# Shaping a nanobody against a phage antirepressor protein

The starting design is a nanobody with no reliably predicted way of sitting on its target, a phage antirepressor protein. All structures and outcomes here are computed rather than measured, so real binding may differ.

Target sequence: METKIALFKGRRIRKALHNKEWWFVIADIVEVLTDSVQVGGYIKDMRRRDPELNKGWGQIATPLSIQTEGGVQQLNCANTERITI

Starting nanobody: DVQLQESGGGLVQAGGSLRLSCAASGSTSLIFIRGWWRQAPGKEREFVARITLIGDAKLADSVKGRFTISIDSAENTLALQMNRLKPEDTAVYYCFAKFLREYWGQGTQVTVSS

In silico complex, binder last:
């Protein structure tokens, strides 16, 4: 299966292989880095405060099939290891 | 937003050393990767080094063994230690930081004289 785990300070960030590159679940990144209990609200606020991020969101976030406790779901993932500029 | 400020560039003779620093400010808690790219006159910008928050470092083959990348999370600073410098290392060095998008510094000039 394509869903794997990356560890950051003992915290789990889900990732999936897409087009031969690793893509990481955005909600997991935000939860791990900010300890936010309301990740969706955090992302909405982040996009509001950063117009360039918001403008490019559709190119940054790609829904991919990720294993969850409730089965496989489409979750927004980002290619955080690729430097595009 | 994230703002990056490079320092430590200058003129140095071949064989010498320089240490570049990059201070990050703003919403820095979300930065996942930090690093350095460089651009020599008339050439495309090229990768030098990057490091993740967990300390995983990657360096370009042309600088392995000579350059070291490190991060001090408490001071929010990124460093590039450049040893055994060669004229070919002459370039503007750009600090970058990445979360979901990339942030770039203005660059600092490194000039290595033969």
């Amino acid at each position: 299966m394509e869903t794997k785990i990356a560890l950051f300070k003992g915290r789990r960030i889900r990732k999936a292989l897409h087009n031969k590159e690793w893509w990481f679940v955005i909600a997991d990144i935000v939860e791990v880095l900010t300890d936010s209990v309301q990740v969706g609200g955090y992302i909405k606020d982040m996009r509001r405060r950063d117009p360039e991020l918001n403008k490019g969101w559709g190119q940054i976030a790609t829904p991919l099939s990720i294993q969850t406790e409730g089965g496989v779901q489409q979750l927004n993932c980002a290619n955080t290891e690729r430097i595009t500029i | 937003d994230v703002q990056l400020q490079e320092s430590g560039g200058g003129l140095v003779q071949a064989g010498g050393s320089l240490r570049l620093s990059c201070a990050a400010s703003g919403s820095t808690s979300l930065i996942f990767i930090r690093g350095w790219w460089r651009q020599a006159p008339g050439k495309e910008r090229e990768f030098v080094a990057r490091i993740t928050l967990i300390g995983d470092a990657k360096l370009a083959d042309s600088v392995k063994g000579r350059f070291t990348i490190s991060i001090d999370s408490a001071e929010n600073t990124l460093a590039l230690q450049m040893n055994r410098l060669k004229p070919e290392d002459t370039a503007v060095y750009y600090c970058f930081a990445k979360f979901l998008r990339e942030y770039w510094g203005q660059g600092t000039q490194v000039t290595v004289s033969s």

Residues are numbered sequentially along each chain, not by an antibody scheme. Every swap is in the nanobody, whose binding loops are CDR1, CDR2 and CDR3. Each variant is built from and compared with the parent sequence, the best design so far.

## CDR2 and its neighbouring loops

What does L53N do, replacing a CDR2 leucine that has no settled partner with a polar asparagine?

Prediction: The variant scores about level with the parent sequence and is not kept. Asn53 rests against target Phe8, which apparently is not enough to help.

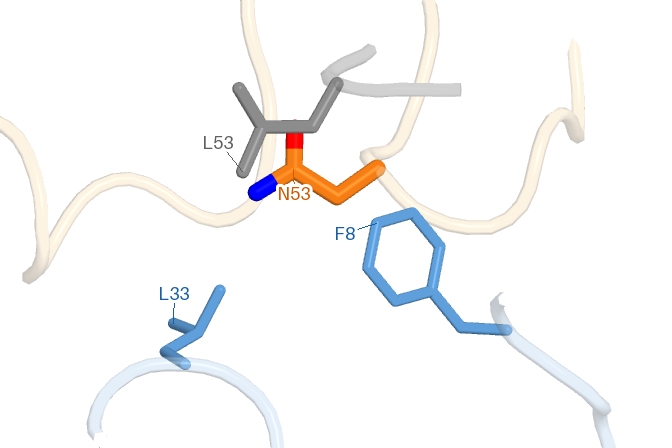
The L53N swap near target Phe8 and Leu33, with the old side chain gray, the new one orange and target residues blue. These views use one predicted model apiece and draw its polar contacts as dashes; the discussion ignores those that don't recur across predictions.

With the nanobody's contacts still undefined, what follows from I33M in CDR1 plus F99Y and R101E in CDR3?

Prediction: It comes out neither ahead nor behind, and the parent sequence stays. The placement remains uncertain, so there are no contacts to interpret.

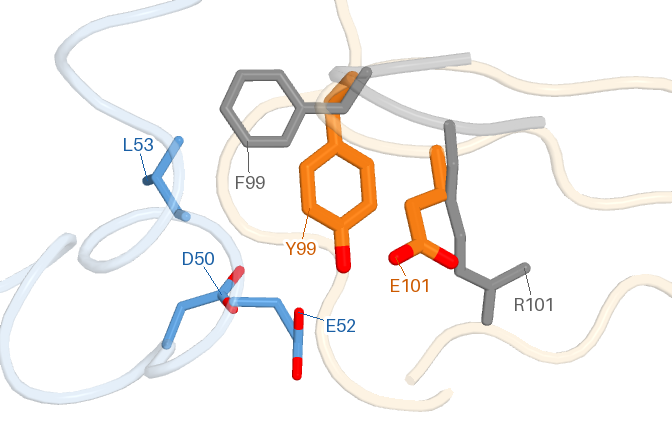
F99Y and R101E near target Asp50, Glu52 and Leu53, with the old binder laid onto the new pose.

How does L53N fare alongside R50G and T52Q, all at CDR2 positions without established contacts?

Prediction: This variant outperforms the parent sequence in silico, and all three swaps carry forward. Gln52 lies against target Ile85, Gly50 grazes the same residue, and Asn53 brushes target Phe8, Lys9 and Leu33. Since L53N alone made little difference, one or both of the other swaps are probably needed. Removing the long arginine may make room for Ile85, while glutamine reaches farther than threonine.

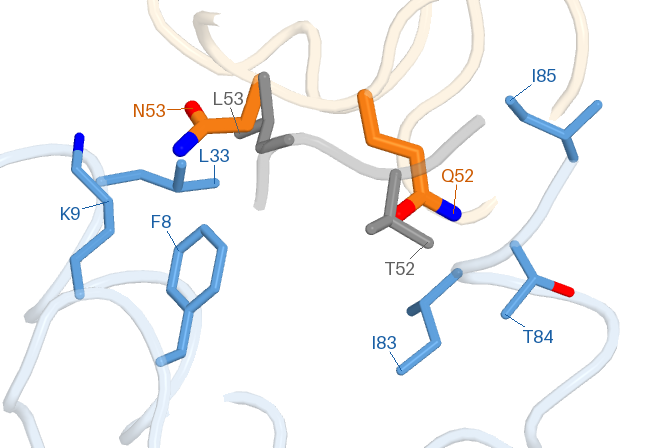
L53N and T52Q among target Phe8, Lys9, Leu33 and Ile83 to Ile85.

## CDR1 and the base of CDR3

Thr28 in CDR1 has no lasting contact with the target. What happens when T28Y puts an aromatic ring there?

Prediction: The result is a better predicted binder and becomes the parent sequence. Tyr28 lies against target Tyr42, Asp45, Met46 and Arg49, plausibly covering surface that threonine cannot reach. Binder Ile31 also gains target Leu33, although binder Leu30 leaves target Tyr42 and Met46, and binder Phe32 leaves target Phe8.

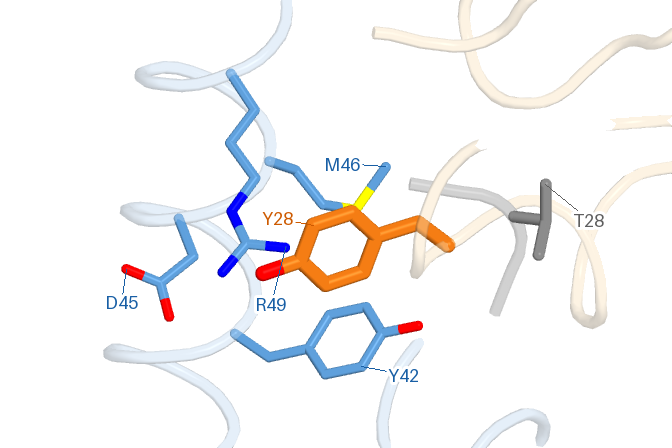
T28Y beside target Tyr42, Asp45, Met46 and Arg49, with the old binder laid onto the new pose.

Tyr103 in CDR3 leans on target Asp50 and hydrogen-bonds to it. What is the effect of Y103G?

Prediction: The variant scores far below the parent sequence and is dropped. It has no dependable placement. Glycine removes both ring and hydroxyl, and its flexibility may also loosen the base of the loop.

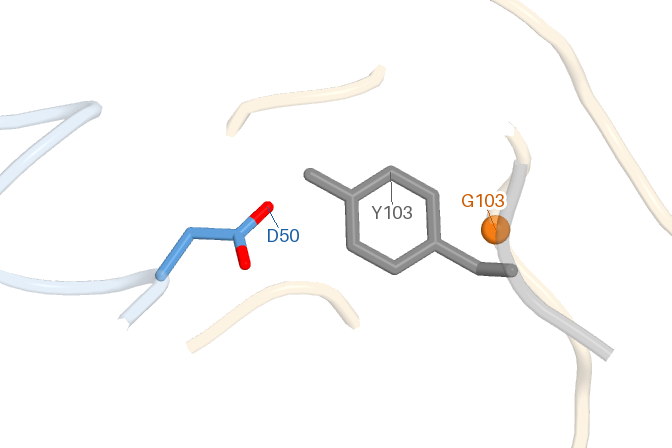
Y103G beside target Asp50.

In CDR1, Leu30 has no steady partner, while Ile33 touches target Ile83, Thr84 and Ile85. Where do L30M and I33A lead?

Prediction: The pair comes out ahead and is kept. Met30 skims target Leu33, and Ala33 still meets target Ile85. Binder Gln52 gains a hydrogen bond to the Ile85 backbone, and binder Ile31 and Asn53 gain target Val30 and Leu33, respectively. Binder Tyr28 loses target Tyr42, Asp45 and Met46. The smaller alanine may let the target's end settle against CDR2, though neither swap is tested alone.

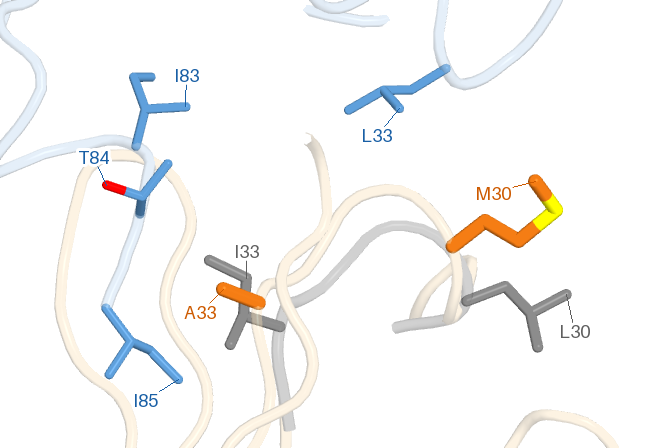
I33A and L30M with target Leu33, Ile83, Thr84 and Ile85.

## Around target Phe8 and Leu53

Binder Ile54 touches target Phe8 and Leu33. Binder Arg101 lies along target Asp50, Glu52 and Leu53, forming salt bridges with both acids. What comes of I54N with R101D?

Prediction: This is a far poorer predicted binder, so the parent sequence stands. No clear pose emerges. An aspartate facing two acids probably turns attraction into repulsion, but the swap at position 54 could contribute too.

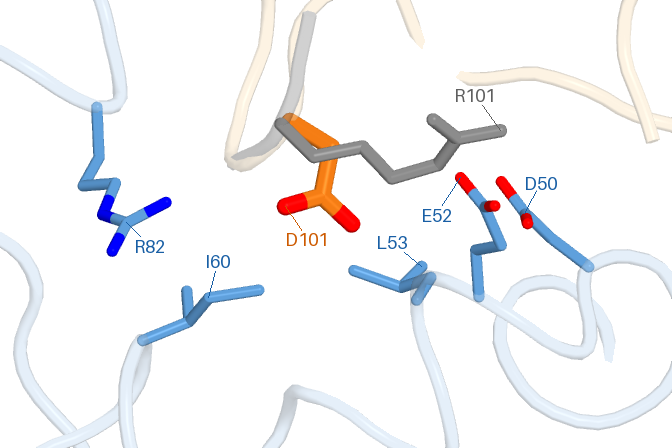
R101D near target Asp50, Glu52 and Leu53, with the variant laid onto the earlier design's pose.

Binder Tyr28 and Ser29 now lack stable contacts, and Ile54 still meets target Phe8 and Leu33. How do Y28T, S29L and I54S compare?

Prediction: Together they score above the parent sequence, and all are carried forward. Thr28 and Leu29 find no steady partner, Ser54 keeps only target Phe8, and binder Ile31 loses target Val30. These contacts do not explain the gain.

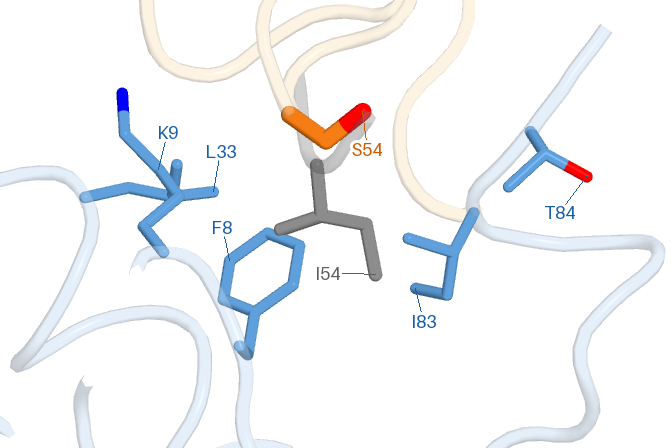
I54S near target Phe8, Lys9 and Leu33.

Leu100 in CDR3 nestles among target Ile26, Leu53, Trp57 and Ile60, while its backbone hydrogen-bonds with target Arg82. What does L100Y do?

Prediction: It underperforms heavily in silico, and leucine stays. The nanobody no longer has a well-defined position, which suggests that tyrosine is too large, or its hydroxyl too polar, for this hydrophobic pocket.

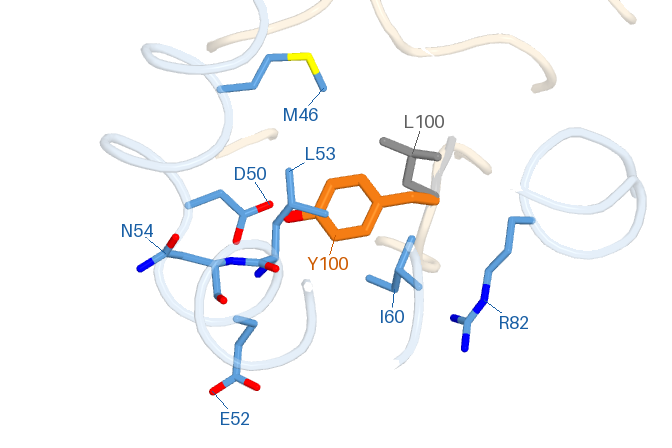
L100Y near target Met46, Leu53, Ile60 and Arg82, with the variant laid onto the earlier design's pose.

Ile51 in CDR2 only grazes target Ile85. How does the design respond to I51Y?

Prediction: The variant comes out far behind and is set aside. Tyr51 still just brushes Ile85. Binder Ala33 and Gln52 lose target Thr84, and binder Ile31 loses target Tyr42. Meanwhile, binder Thr28 hydrogen-bonds to Tyr42, and binder Phe32 and Phe99 reach target Leu33. The ring may act indirectly, by disturbing the neighbouring loops.

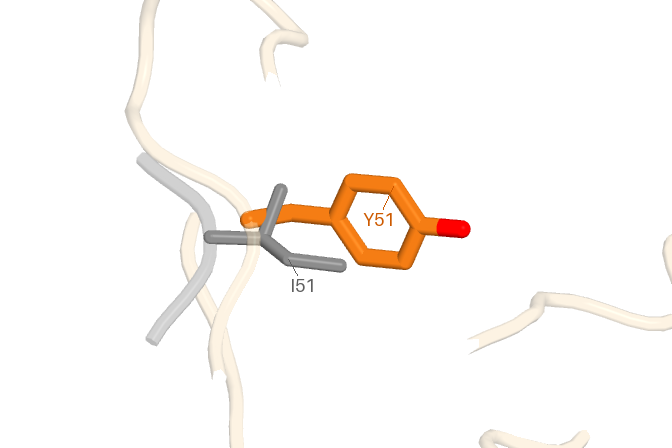
I51Y, with no target residue close enough to be drawn.

Binder Ser54 touches target Phe8, and binder Tyr103 holds target Asp50 through packing and a hydrogen bond. What about S54A with Y103L?

Prediction: The combination scores far below the parent sequence and is discarded. Neither new residue keeps a steady contact, and binder Ile31 loses target Leu33 and Tyr42. Binder Asp1 moves away from the like-charged target Asp50. As with Y103G, the missing tyrosine is a plausible cause, though S54A may share responsibility.

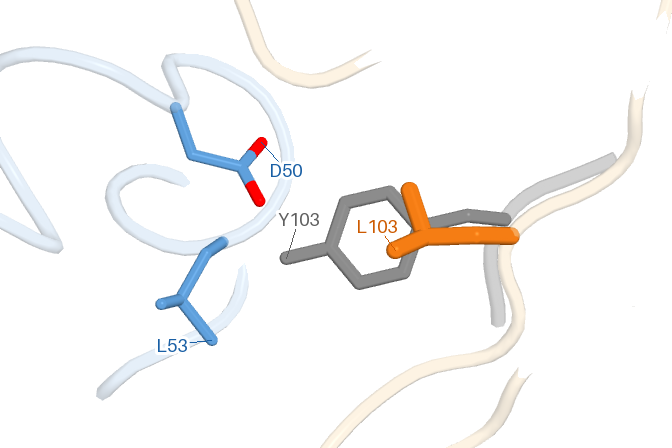
Y103L beside target Asp50 and Leu53.

## The target's C-terminal end and the CDR3 site

Binder Met30 brushes target Leu33. Binder Ala33 and Gln52 both touch target Thr84 and Ile85, and Gln52 hydrogen-bonds to the Ile85 backbone. What results from M30L, A33L and Q52T?

Prediction: The variant is a much poorer predicted binder and is not adopted. The pose shifts: Leu30 keeps its light touch, but binder Leu33 and Thr52 have no stable partners. Binder Ile31 and Asn53 lose target Leu33, which binder Phe99 picks up, and binder Leu29 meets target Met46. Losing the hold on the target's end probably matters, although this variant cannot separate the swaps.

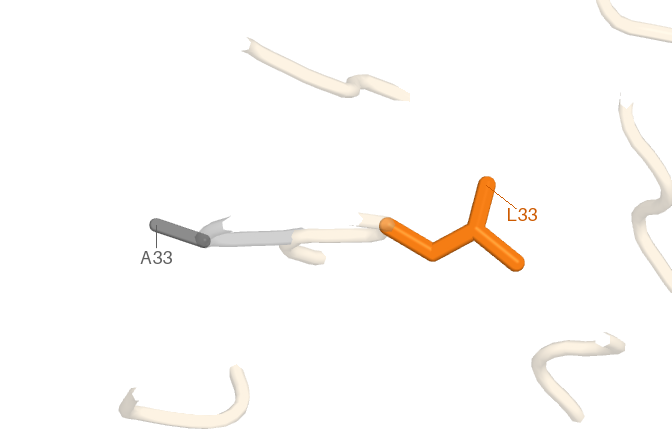
A33L, with the old binder laid onto the new pose and no target residue near enough to draw.

Binder Ser54 meets target Phe8, Leu100 fills the pocket beside target Trp57, and Arg101 forms a salt bridge with target Asp50. What do S54T, L100Y and R101Y do together?

Prediction: They score far below the parent sequence, and none is kept. The pose is again uncertain. L100Y alone does similar damage and may be explanation enough, though R101Y also removes a positive charge.

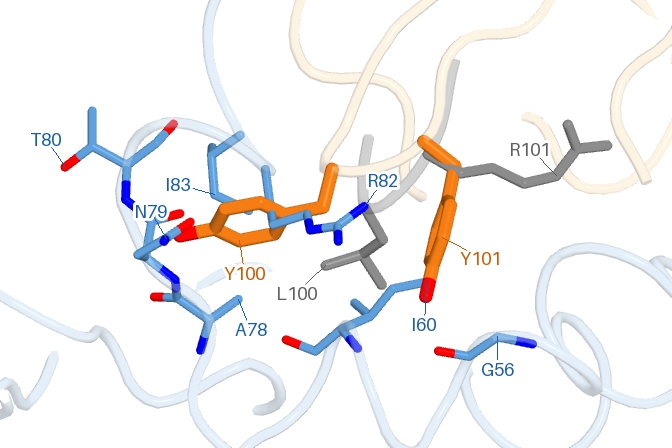
L100Y and R101Y near target Ile60, Arg82 and Ile83, with the variant laid onto the earlier design's pose.

Lys98 in CDR3 lies against target Arg82 and Thr84 and hydrogen-bonds to the backbone of target Glu81 and Thr84. How does K98N fare?

Prediction: It comes out far behind the parent sequence, so lysine remains. Asn98 keeps the hydrogen bonds but not the packing, suggesting that lysine's long carbon chain, and perhaps its charge, matters. Elsewhere, binder Asp1 loses its backbone bond to target Arg49, and binder Thr28 gains target Tyr42.

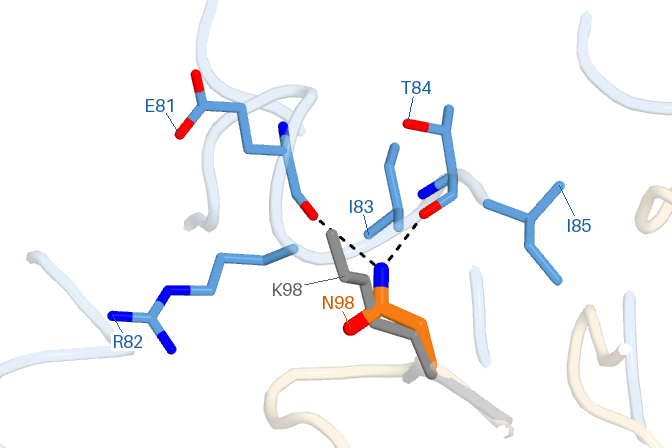
K98N beside target Glu81 to Ile85.

Binder Gly50 grazes target Ile85, while Gln52 holds target Thr84 and Ile85. What follows from G50R with Q52F?

Prediction: The pair underperforms by a wide margin in silico and is dropped. Binder Arg50 finds no lasting partner, and Phe52 only skims Ile85. Binder Asn53 loses target Leu33 and its hydrogen bond to the target Ile83 backbone. Either bulky residue could crowd the target's end.

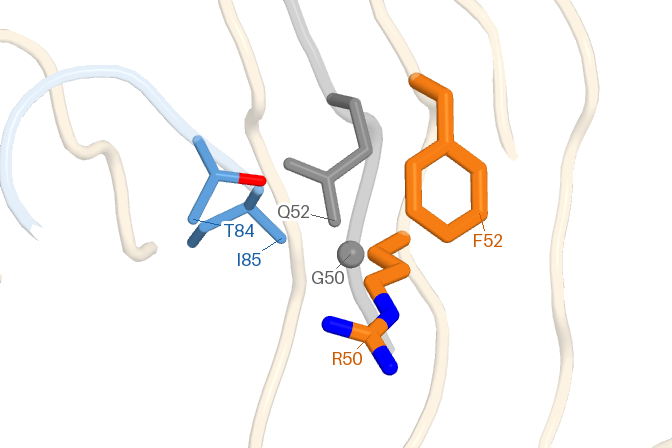
Q52F and G50R near target Thr84 and Ile85.

What does Q52F do alone, replacing the glutamine that touches target Thr84 and bonds to the Ile85 backbone?

Prediction: It is a far poorer predicted binder, and glutamine stays. Phe52 meets only Thr84, binder Asn53 loses its bond to target Ile83, and binder Phe96 leaves Ile85. The ring cannot replace the amide's hydrogen bond, which probably contributes.

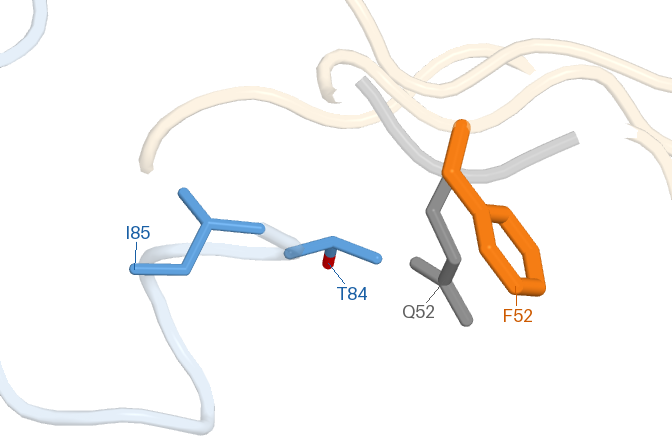
Q52F beside target Thr84 and Ile85.

Binder Gly50 brushes target Ile85, Phe99 sits among target Ile29, Val30, Met46 and Ile83, and Arg101 pairs with target Asp50. Where do G50L, F99V and R101H lead?

Prediction: The variant comes out far behind and is set aside, with no reliable placement. Added bulk at 50, reduced hydrophobic coverage at 99 and a mostly uncharged histidine at 101 are all possible causes.

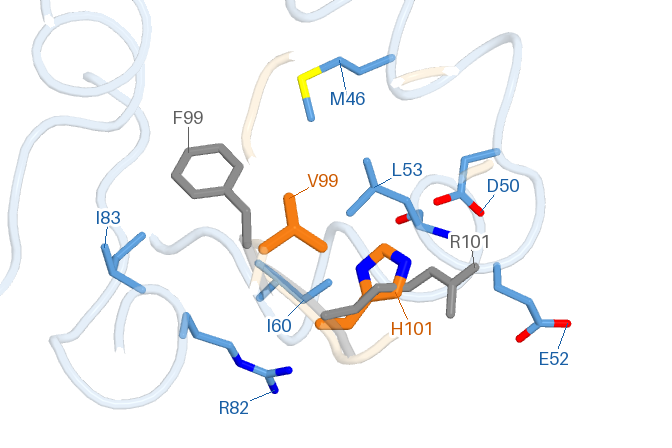
R101H and F99V near target Met46, Asp50, Glu52 and Ile83, with the variant laid onto the earlier design's pose.

How does Q52T fare by itself, putting a shorter polar residue where binder Gln52 meets target Thr84 and Ile85?

Prediction: It scores far below the parent sequence and is not kept. Thr52 still touches Ile85 but loses Thr84 and the backbone hydrogen bond. Binder Asn53 and Lys98 lose target Leu33 and Arg82, respectively. Threonine is probably too short to do glutamine's job.

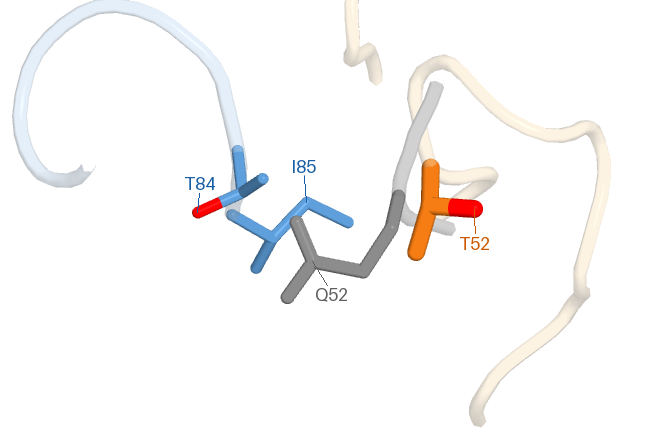
Q52T beside target Thr84 and Ile85.

## The whole interface

The best design is the variant that added Y28T, S29L and I54S. It is a far better predicted binder than the start, with a confidently modelled interface. It carries S29L, L30M, I33A, R50G, T52Q, L53N and I54S, with position 28 back to threonine.

Final nanobody: DVQLQESGGGLVQAGGSLRLSCAASGSTLMIFARGWWRQAPGKEREFVAGIQNSGDAKLADSVKGRFTISIDSAENTLALQMNRLKPEDTAVYYCFAKFLREYWGQGTQVTVSS

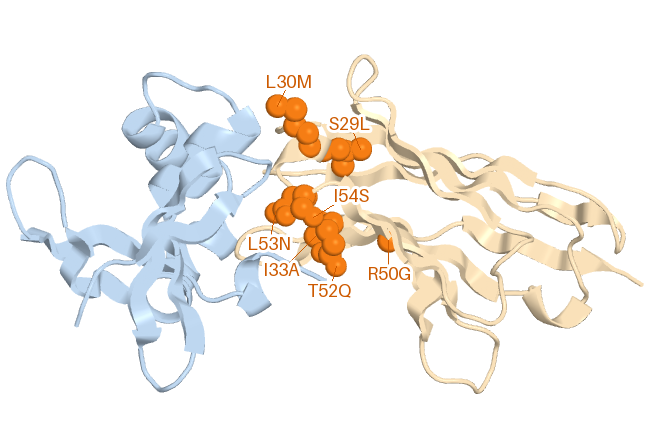
The final complex, with the target pale blue, the binder pale orange and side chains that differ from the start as orange spheres.

The predictions favor keeping CDR3 as the core of the interface. Binder Phe99 and Leu100 fill hydrophobic sites among the target's helices, the long Lys98 lies along target Arg82 and Thr84, and the positive Arg101 and hydrogen-bonding Tyr103 face acidic target Asp50.

They also favor a hold on the target's C-terminal end, with glutamine at binder position 52 reaching the Ile85 backbone. Small residues at binder positions 33 and 50 appear to help, though neither is tested alone. Nearby, binder Ile31 covers target Leu33, Tyr42 and Met46, while the compact, polar Asn53 and Ser54 meet target Phe8.

The clearest things to avoid in the binder are tyrosine at 51 or 100, phenylalanine or threonine at 52, asparagine at 98 and glycine at 103. Removing the positive charge at 101 also looks unfavorable, although that evidence comes only from combined swaps.